The target is a Knr4/Smi1-like domain-containing protein from the Terrabacteria group.

Target sequence: MSAVNWKQLIVQLVLVKQALSEVDTKKLWYFRLPRIAASEETLRRVEAHLGESLDPQYREFLLHADGWPTFYQVVDLFGSGDLLGGGAALRGAEMLSYVEDVALAASGLRREDLLPIAVSASDLDLFVMLTKSSTIPGTVIWFAGSEVDRFPNFSEYFLAMTDYNREEVNYFLQS

Starting binder sequence: MLTPEEAEEWVEFFVQHGSDYEVVKKIFERRPDLLDLFLSNLDRFSDEFLEEFEESAKDDPEVLRLFRRFR

The two are predicted to dock like this:
């Protein structure tokens, strides 16, 4: 199994976000850098709090960057502080409560298998990762009221969000 | 123009991610003011970091010359 090169993927997204900040003349989206890496000790505290080990790809990412504010538009990617119940955790829980049971059933998901990992500060966007009790652990689901998309693992989710940031650059260049 | 808060955020980013010049060089090419910021803050980096940066910058003689001047 090849390891994800998080240093390269993080800088790739930083470059895309730099390009976006240059063309976003109306300042619709803020440019923020990823947060300083979490320590192993901090991640062990997160895992104790959650009652299970973190997904390996997401865990490895957190050892390079402990979350990323405005990761995409107004969506904040969770770090250890959020996973421990601070920061954006209440917003994530609130947005998850707005996903109706019928929408979860339509997606083949159980509410107890969902861990929020990113949430919009002001929009409907919520991203959850399937926990180890799921049949598809580590899969990331994008909700905006109902399922918009899903990604088979955290690295594919990260790359997809990099691509969505690139689409924003192209949108502003065409305006 | 970077505020002091923005500059500190970038320096912290470089402490975490900036030791391999080949990884960050496009950031510097796009924003030369960030290279200036990086070079003005070399005291924030470990000796191991500085050795890695120098080795990884060996094929860019202008960057290497500036790095050695500021070190």
């Amino acid at each position: 199994m090849s390891a994800v090169n998080w240093k390269q993927l993080i800088v790739q997204l930083v470059l895309v976000k730099q390009a976006l900040s240059e063309v976003d003349t109306k300042k619709l989206w803020y440019f923020r850098l990823p947060r300083i890496a979490a320590s192993e000790e901090t991640l062990r505290r997160v895992e104790a709090h959650l009652g299970e080990s973190l997904d390996p790809q997401y865990r490895e990412f957190l050892l390079h960057a402990d979350g990323w504010p405005t990761f995409y538009q107004v969506v904040d990617l969770f770090g250890s502080g959020d996973l421990l119940g601070g920061g954006a955790a209440l917003r994530g829980a609130e947005m998850l409560s707005y996903v109706e049971d019928v929408a979860l059933a339509a997606s083949g998901l159980r509410r107890e298998d969902l861990l929020p990992i990113a949430v919009s500060a002001s929009d409907l966007d919520l991203f959850v990762m399937l926990t180890k009790s799921s049949t598809i652990p580590g899969t990331v689901i994008w909700f905006a009221g109902s399922e918009v998309d899903r990604f088979p693992n955290f690295s594919e989710y990260f790359l997809a969000m990099t691509d969505y940031n690139r689409e924003e650059v192209n949108y502003f260049l065409q305006s | 123009m970077l505020t002091p808060e923005e500059a500190e955020e970038w320096v912290e980013f470089f402490v975490q991610h900036g030791s391999d010049y080949e990884v960050v060089k496009k950031i510097f090419e796009r924003r030369p003011d960030l290279l200036d910021l990086f070079l003005s803050n070399l005291d924030r980096f470990s000796d191991e970091f500085l050795e890695e940066f120098e080795e990884s910058a060996k094929d860019d003689p202008e960057v290497l010359r500036l790095f050695r001047r500021f070190r």

All structures and outcomes here are computed rather than measured, with each substitution's effect inferred from a predicted complex.

## Step 1: H17N and V23I

In the binder's first helix, H17 rests against target I10 and H64 and hydrogen-bonds to the H64 backbone. In its second helix, V23 touches target V11. Is the double variant predicted to lose affinity?

Result: No, it gains predicted affinity and becomes the parent, the design that subsequent substitutions build on. N17 only grazes target K7, I23 stays on V11, and binder E9 loses its contacts with target L33. The larger isoleucine may cover V11 better, but neither substitution can be credited separately.

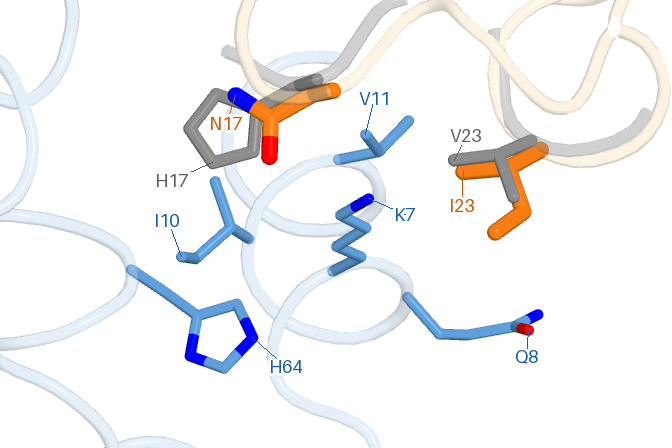
H17N and V23I near target K7, I10, V11 and H64, with old side chains gray, new ones orange and target residues blue. In every panel, a dashed line is a polar contact in that particular model; some don't hold up in repeat predictions, and the text doesn't count them.

## Step 2: I27Y

Binder I27, in the second helix, lies against target V11 and L15. Does the model suggest that I27Y favours binding or disfavours it?

Result: It strongly disfavours predicted binding, and the parent stays. The variant has no reliable bound arrangement. A bulky ring tipped with a hydroxyl probably fits poorly against these aliphatic side chains.

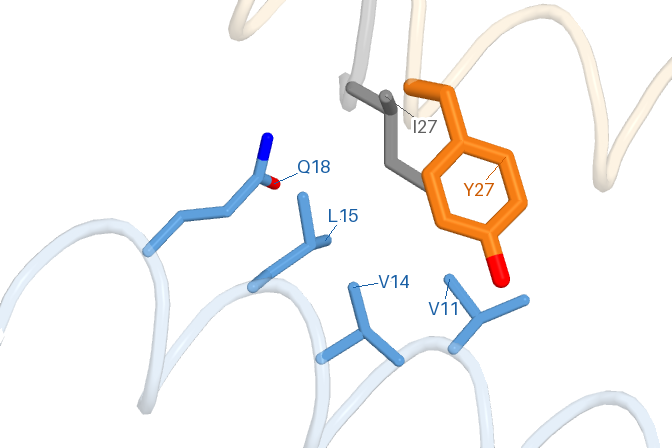
I27Y beside target V11, V14, L15 and Q18.

## Step 3: Q16L

Binder Q16, in the first helix, touches target I36 and A37 and hydrogen-bonds to the A37 backbone. Its own backbone bonds to target K7. Does Q16L tend to improve or spoil modelled binding?

Result: It tends to spoil it, so Q16 stays. Leucine still touches I36 and A37, and binder I23 reaches target K7, but both hydrogen bonds disappear. Nonpolar contact apparently cannot replace them.

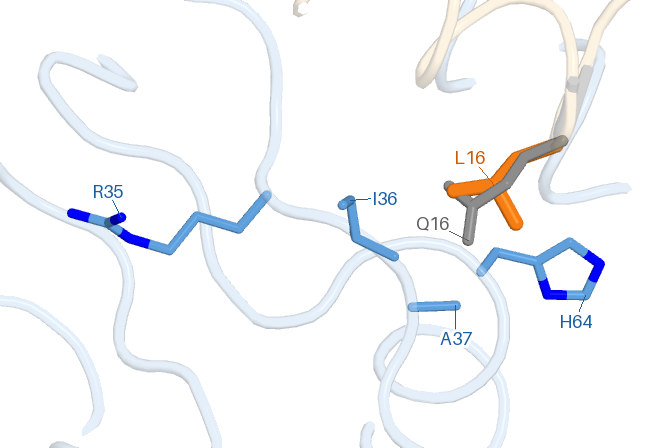
Q16L with target R35, I36, A37 and H64.

## Step 4: S19W

Binder S19, in the loop between the first two helices, only brushes target K7. Would S19W hurt the binder's predicted grip?

Result: Yes, modelled binding weakens greatly, and the substitution is dropped. Tryptophan lies against target K7 and V11, while binder E12 loses target I36. The large ring may gain its contacts by nudging the binder out of position.

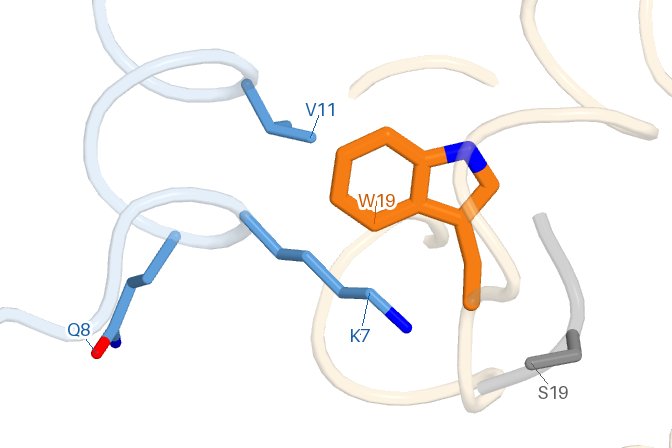
S19W near target K7, Q8 and V11.

## Step 5: I27L

Binder I27 still sits against target V11 and L15. Would you expect I27L to help the binder engage the target?

Result: Yes, it is predicted to help, and this variant becomes the parent. L27 contacts target V14 and L15. Binder W10 gains target Q18 and binder I23 gains K7 and Q8, although binder E12 loses I36. Leucine branches farther from the backbone than isoleucine, which may seat the helix better without tyrosine's bulk.

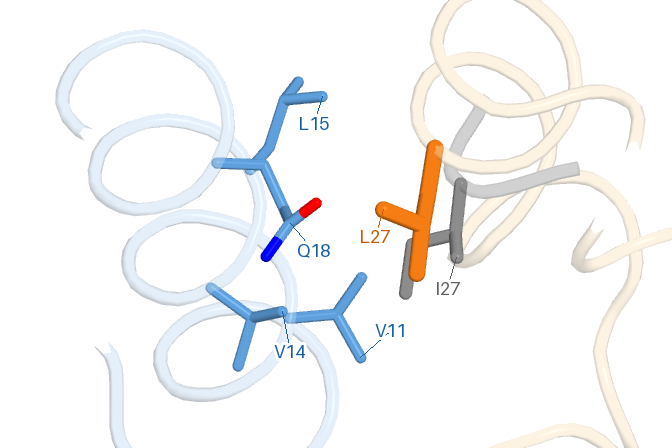
I27L beside target V11, V14, L15 and Q18.

## Step 6: W10I and F13P

In the binder's first helix, W10 touches target V14, Q18, F31 and L33, while F13 touches I10, V11, V14, L33 and P34. Does the double variant lose predicted affinity?

Result: Yes, the predicted loss is large, and the parent is retained. The model cannot place this binder with confidence. Two broad aromatic surfaces are removed, and proline may also distort the helix, but this step cannot apportion the blame.

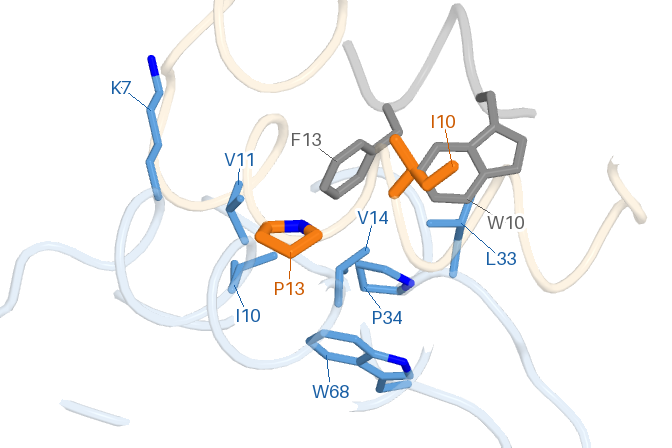
W10I and F13P laid onto the parent's pose, with target I10, V11, V14, L33 and P34.

## Step 7: F13Y

Binder F13 nestles among target I10, V11, V14, L33 and P34. Is F13Y predicted to favour binding or disfavour it?

Result: It heavily disfavours modelled binding, so F13 stays. No dependable complex emerges. Tyrosine adds only a hydroxyl, which suggests that this nonpolar site has neither room nor a hydrogen-bond partner for it.

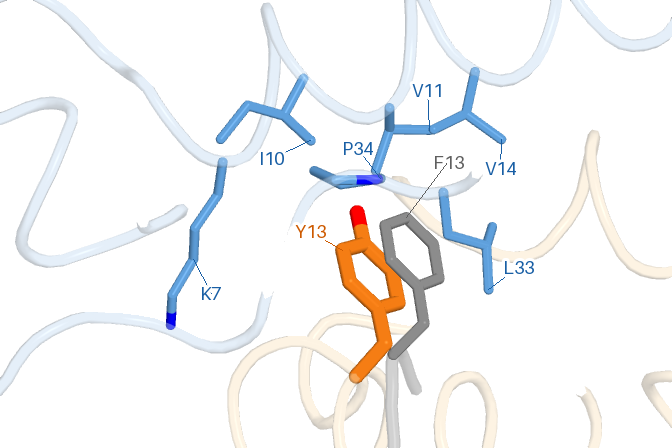
F13Y among target I10, V11, V14, L33 and P34.

## Step 8: S19Q

The binder's loop residue S19 makes only glancing contact with target K7. Does S19Q tend to improve or spoil predicted binding?

Result: It seems to do neither, and serine is kept. Q19 hydrogen-bonds to K7, and binder Q16 gains contact with target A37. A flexible polar side chain appears to fit where tryptophan does not, though a bond to a lysine may add little when water competes for it.

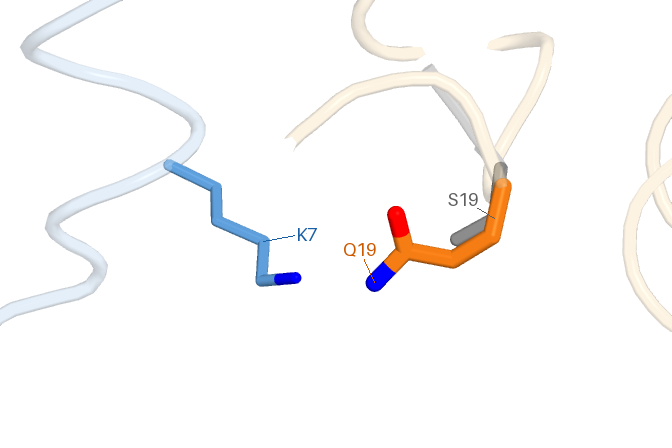
S19Q next to target K7.

## Step 9: Q16D

In the current parent, binder Q16 touches target I36 and hydrogen-bonds to the A37 backbone. Would Q16D hurt the modelled grip?

Result: No, predicted binding improves, making this the new parent. D16 keeps the backbone bond and sits against A37. Binder E12 regains target I36, while binder N17 now touches I10 and bonds to the H64 backbone. The shorter side chain may draw this part of the helix closer while preserving the bond that leucine loses.

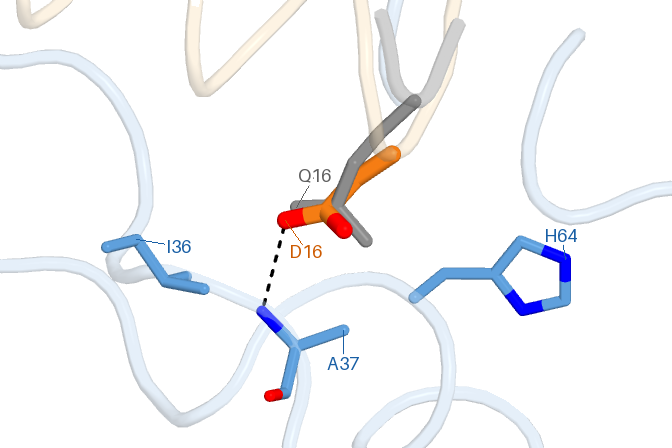
Q16D with target I36, A37 and H64.

## Step 10: W10F

Binder W10 spans target V14, Q18, F31 and L33. Would you expect W10F to help engagement?

Result: No, it is predicted to hinder engagement severely, and W10 stays. The bound arrangement becomes uncertain. Aromatic character alone seems insufficient, perhaps because spanning this patch takes tryptophan's larger double ring.

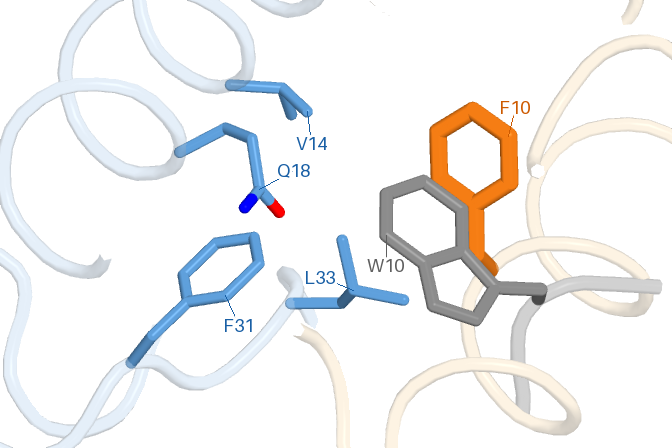
W10F beside target V14, Q18, F31 and L33.

## Step 11: E52P

Binder E52, in the fourth helix, just skims target K7. Is the E52P variant predicted to lose affinity?

Result: Yes, predicted affinity falls, and the parent is unchanged. P52 makes no consistent target contact, and target Q18 touches binder R31 instead of W10. These shifts do not clearly explain the loss. Proline may disturb the helix or remove a weak attraction to K7.

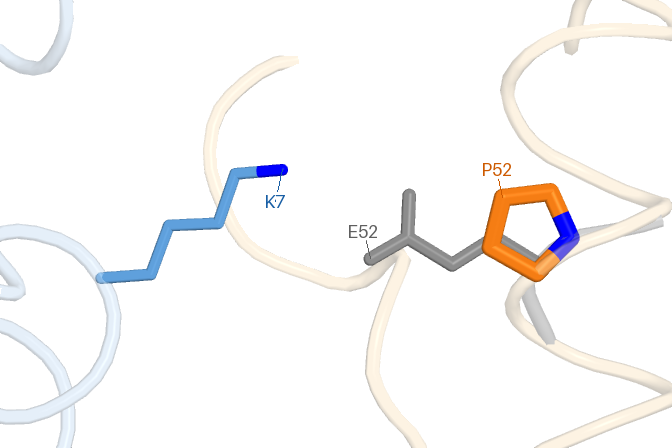
E52P near target K7.

## Step 12: F13L

The ring of binder F13 meets target I10, V11, V14, L33 and P34. In the model, does F13L favour binding or disfavour it?

Result: It sharply disfavours predicted binding and is not kept. The binder has no convincing placement. Leucine is hydrophobic, but it is smaller and lacks a flat ring, so it probably underfills the site.

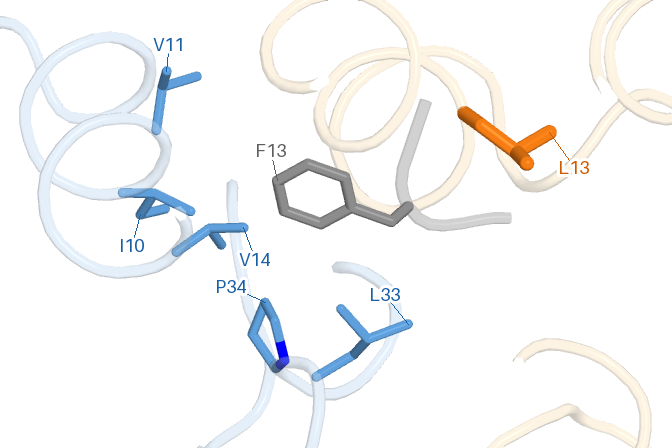
F13L among target I10, V11, V14, L33 and P34.

## Step 13: D16E

Binder D16 touches target A37 and hydrogen-bonds to its backbone. Does D16E tend to improve or spoil computed binding?

Result: It tends to spoil it, so D16 stays. E16 only grazes target K7, I36, A37 and H64. Binder N17 loses I10 and its bond to H64, and binder S19 loses a hydrogen bond that it makes to K7 in the parent. With the charge unchanged, the extra carbon probably misplaces the carboxylate.

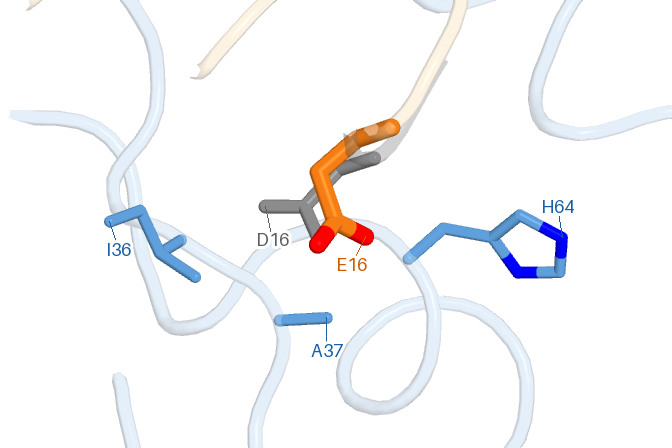
D16E with target I36, A37 and H64.

## Step 14: F13R

Binder F13 occupies the nonpolar site formed by target I10, V11, V14, L33 and P34. Would F13R hurt the predicted grip?

Result: Yes, modelled binding is far weaker, and F13 is retained. The prediction yields no trustworthy complex. Burying a charge here is probably costly, and arginine cannot reproduce phenylalanine's shape.

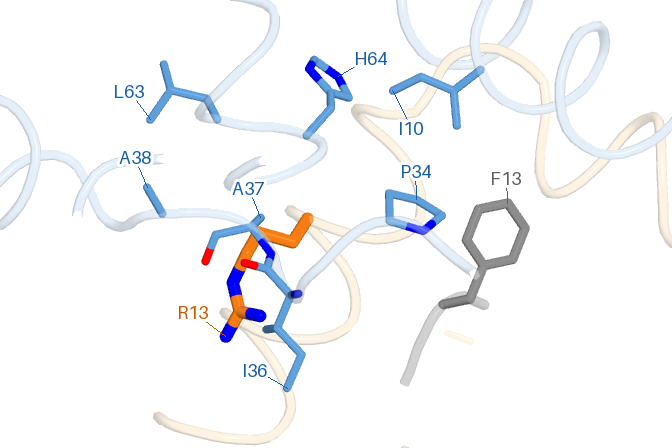
F13R laid onto the parent's pose, with target I10, P34, I36, A37 and H64.

## Step 15: V24K

Binder V24, in the second helix, rests on target V11. Would you expect V24K to help engagement?

Result: No, it is predicted to hinder engagement greatly, and V24 stays. K24 hardly reaches V11. Binder D16 gains target I36, but binder N17 loses I10 and H64, and binder S19 loses its bond to K7. A long, charged side chain likely disrupts the close fit that valine allows.

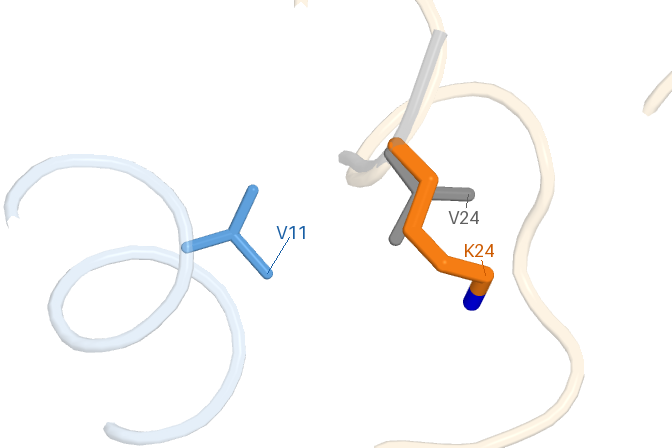
V24K next to target V11.

## What this target wants from a binder

The best design comes from step 9 and carries Q16D, H17N, V23I and I27L. Its interface is modelled with confidence, and its predicted binding is far better than the starting binder's.

Final binder sequence: MLTPEEAEEWVEFFVDNGSDYEIVKKLFERRPDLLDLFLSNLDRFSDEFLEEFEESAKDDPEVLRLFRRFR

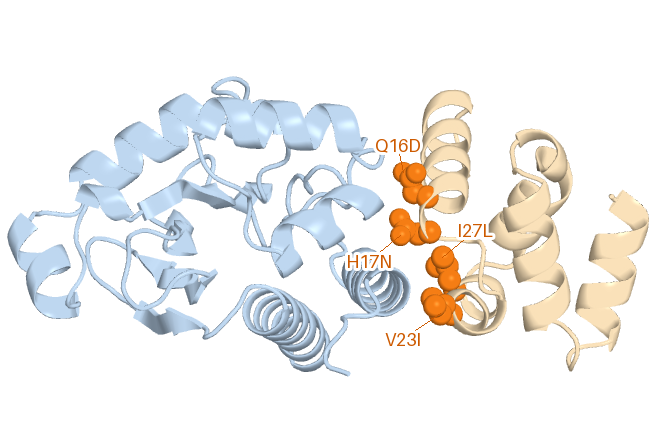
The final complex, with the target pale blue, the binder pale orange and side chains that differ from the start as orange spheres.

The predictions favour an aromatic core on the binder's first helix: tryptophan at 10 across target V14, Q18, F31 and L33, and phenylalanine at 13 among I10, V11, V14, L33 and P34. On the second helix, they favour aliphatic side chains, with V24 on target V11 and L27 on V14 and L15. Binder I23 also covers V11, though its benefit is seen only together with N17.

Around this core, short polar residues are favoured. Aspartate is the best residue tried at binder position 16, bonding to the target A37 backbone, while binder N17 bonds to the H64 backbone. Serine or glutamine at binder position 19 can bond to target K7. Binder R30 forms a salt bridge with target E22 and binder R31 bonds to Q18, but neither is tested by substitution.

The predictions argue against replacing W10 or F13, even with similar residues. They also disfavour tryptophan at binder position 19, tyrosine at 27, lysine at 24, leucine or glutamate at 16, and proline at 52.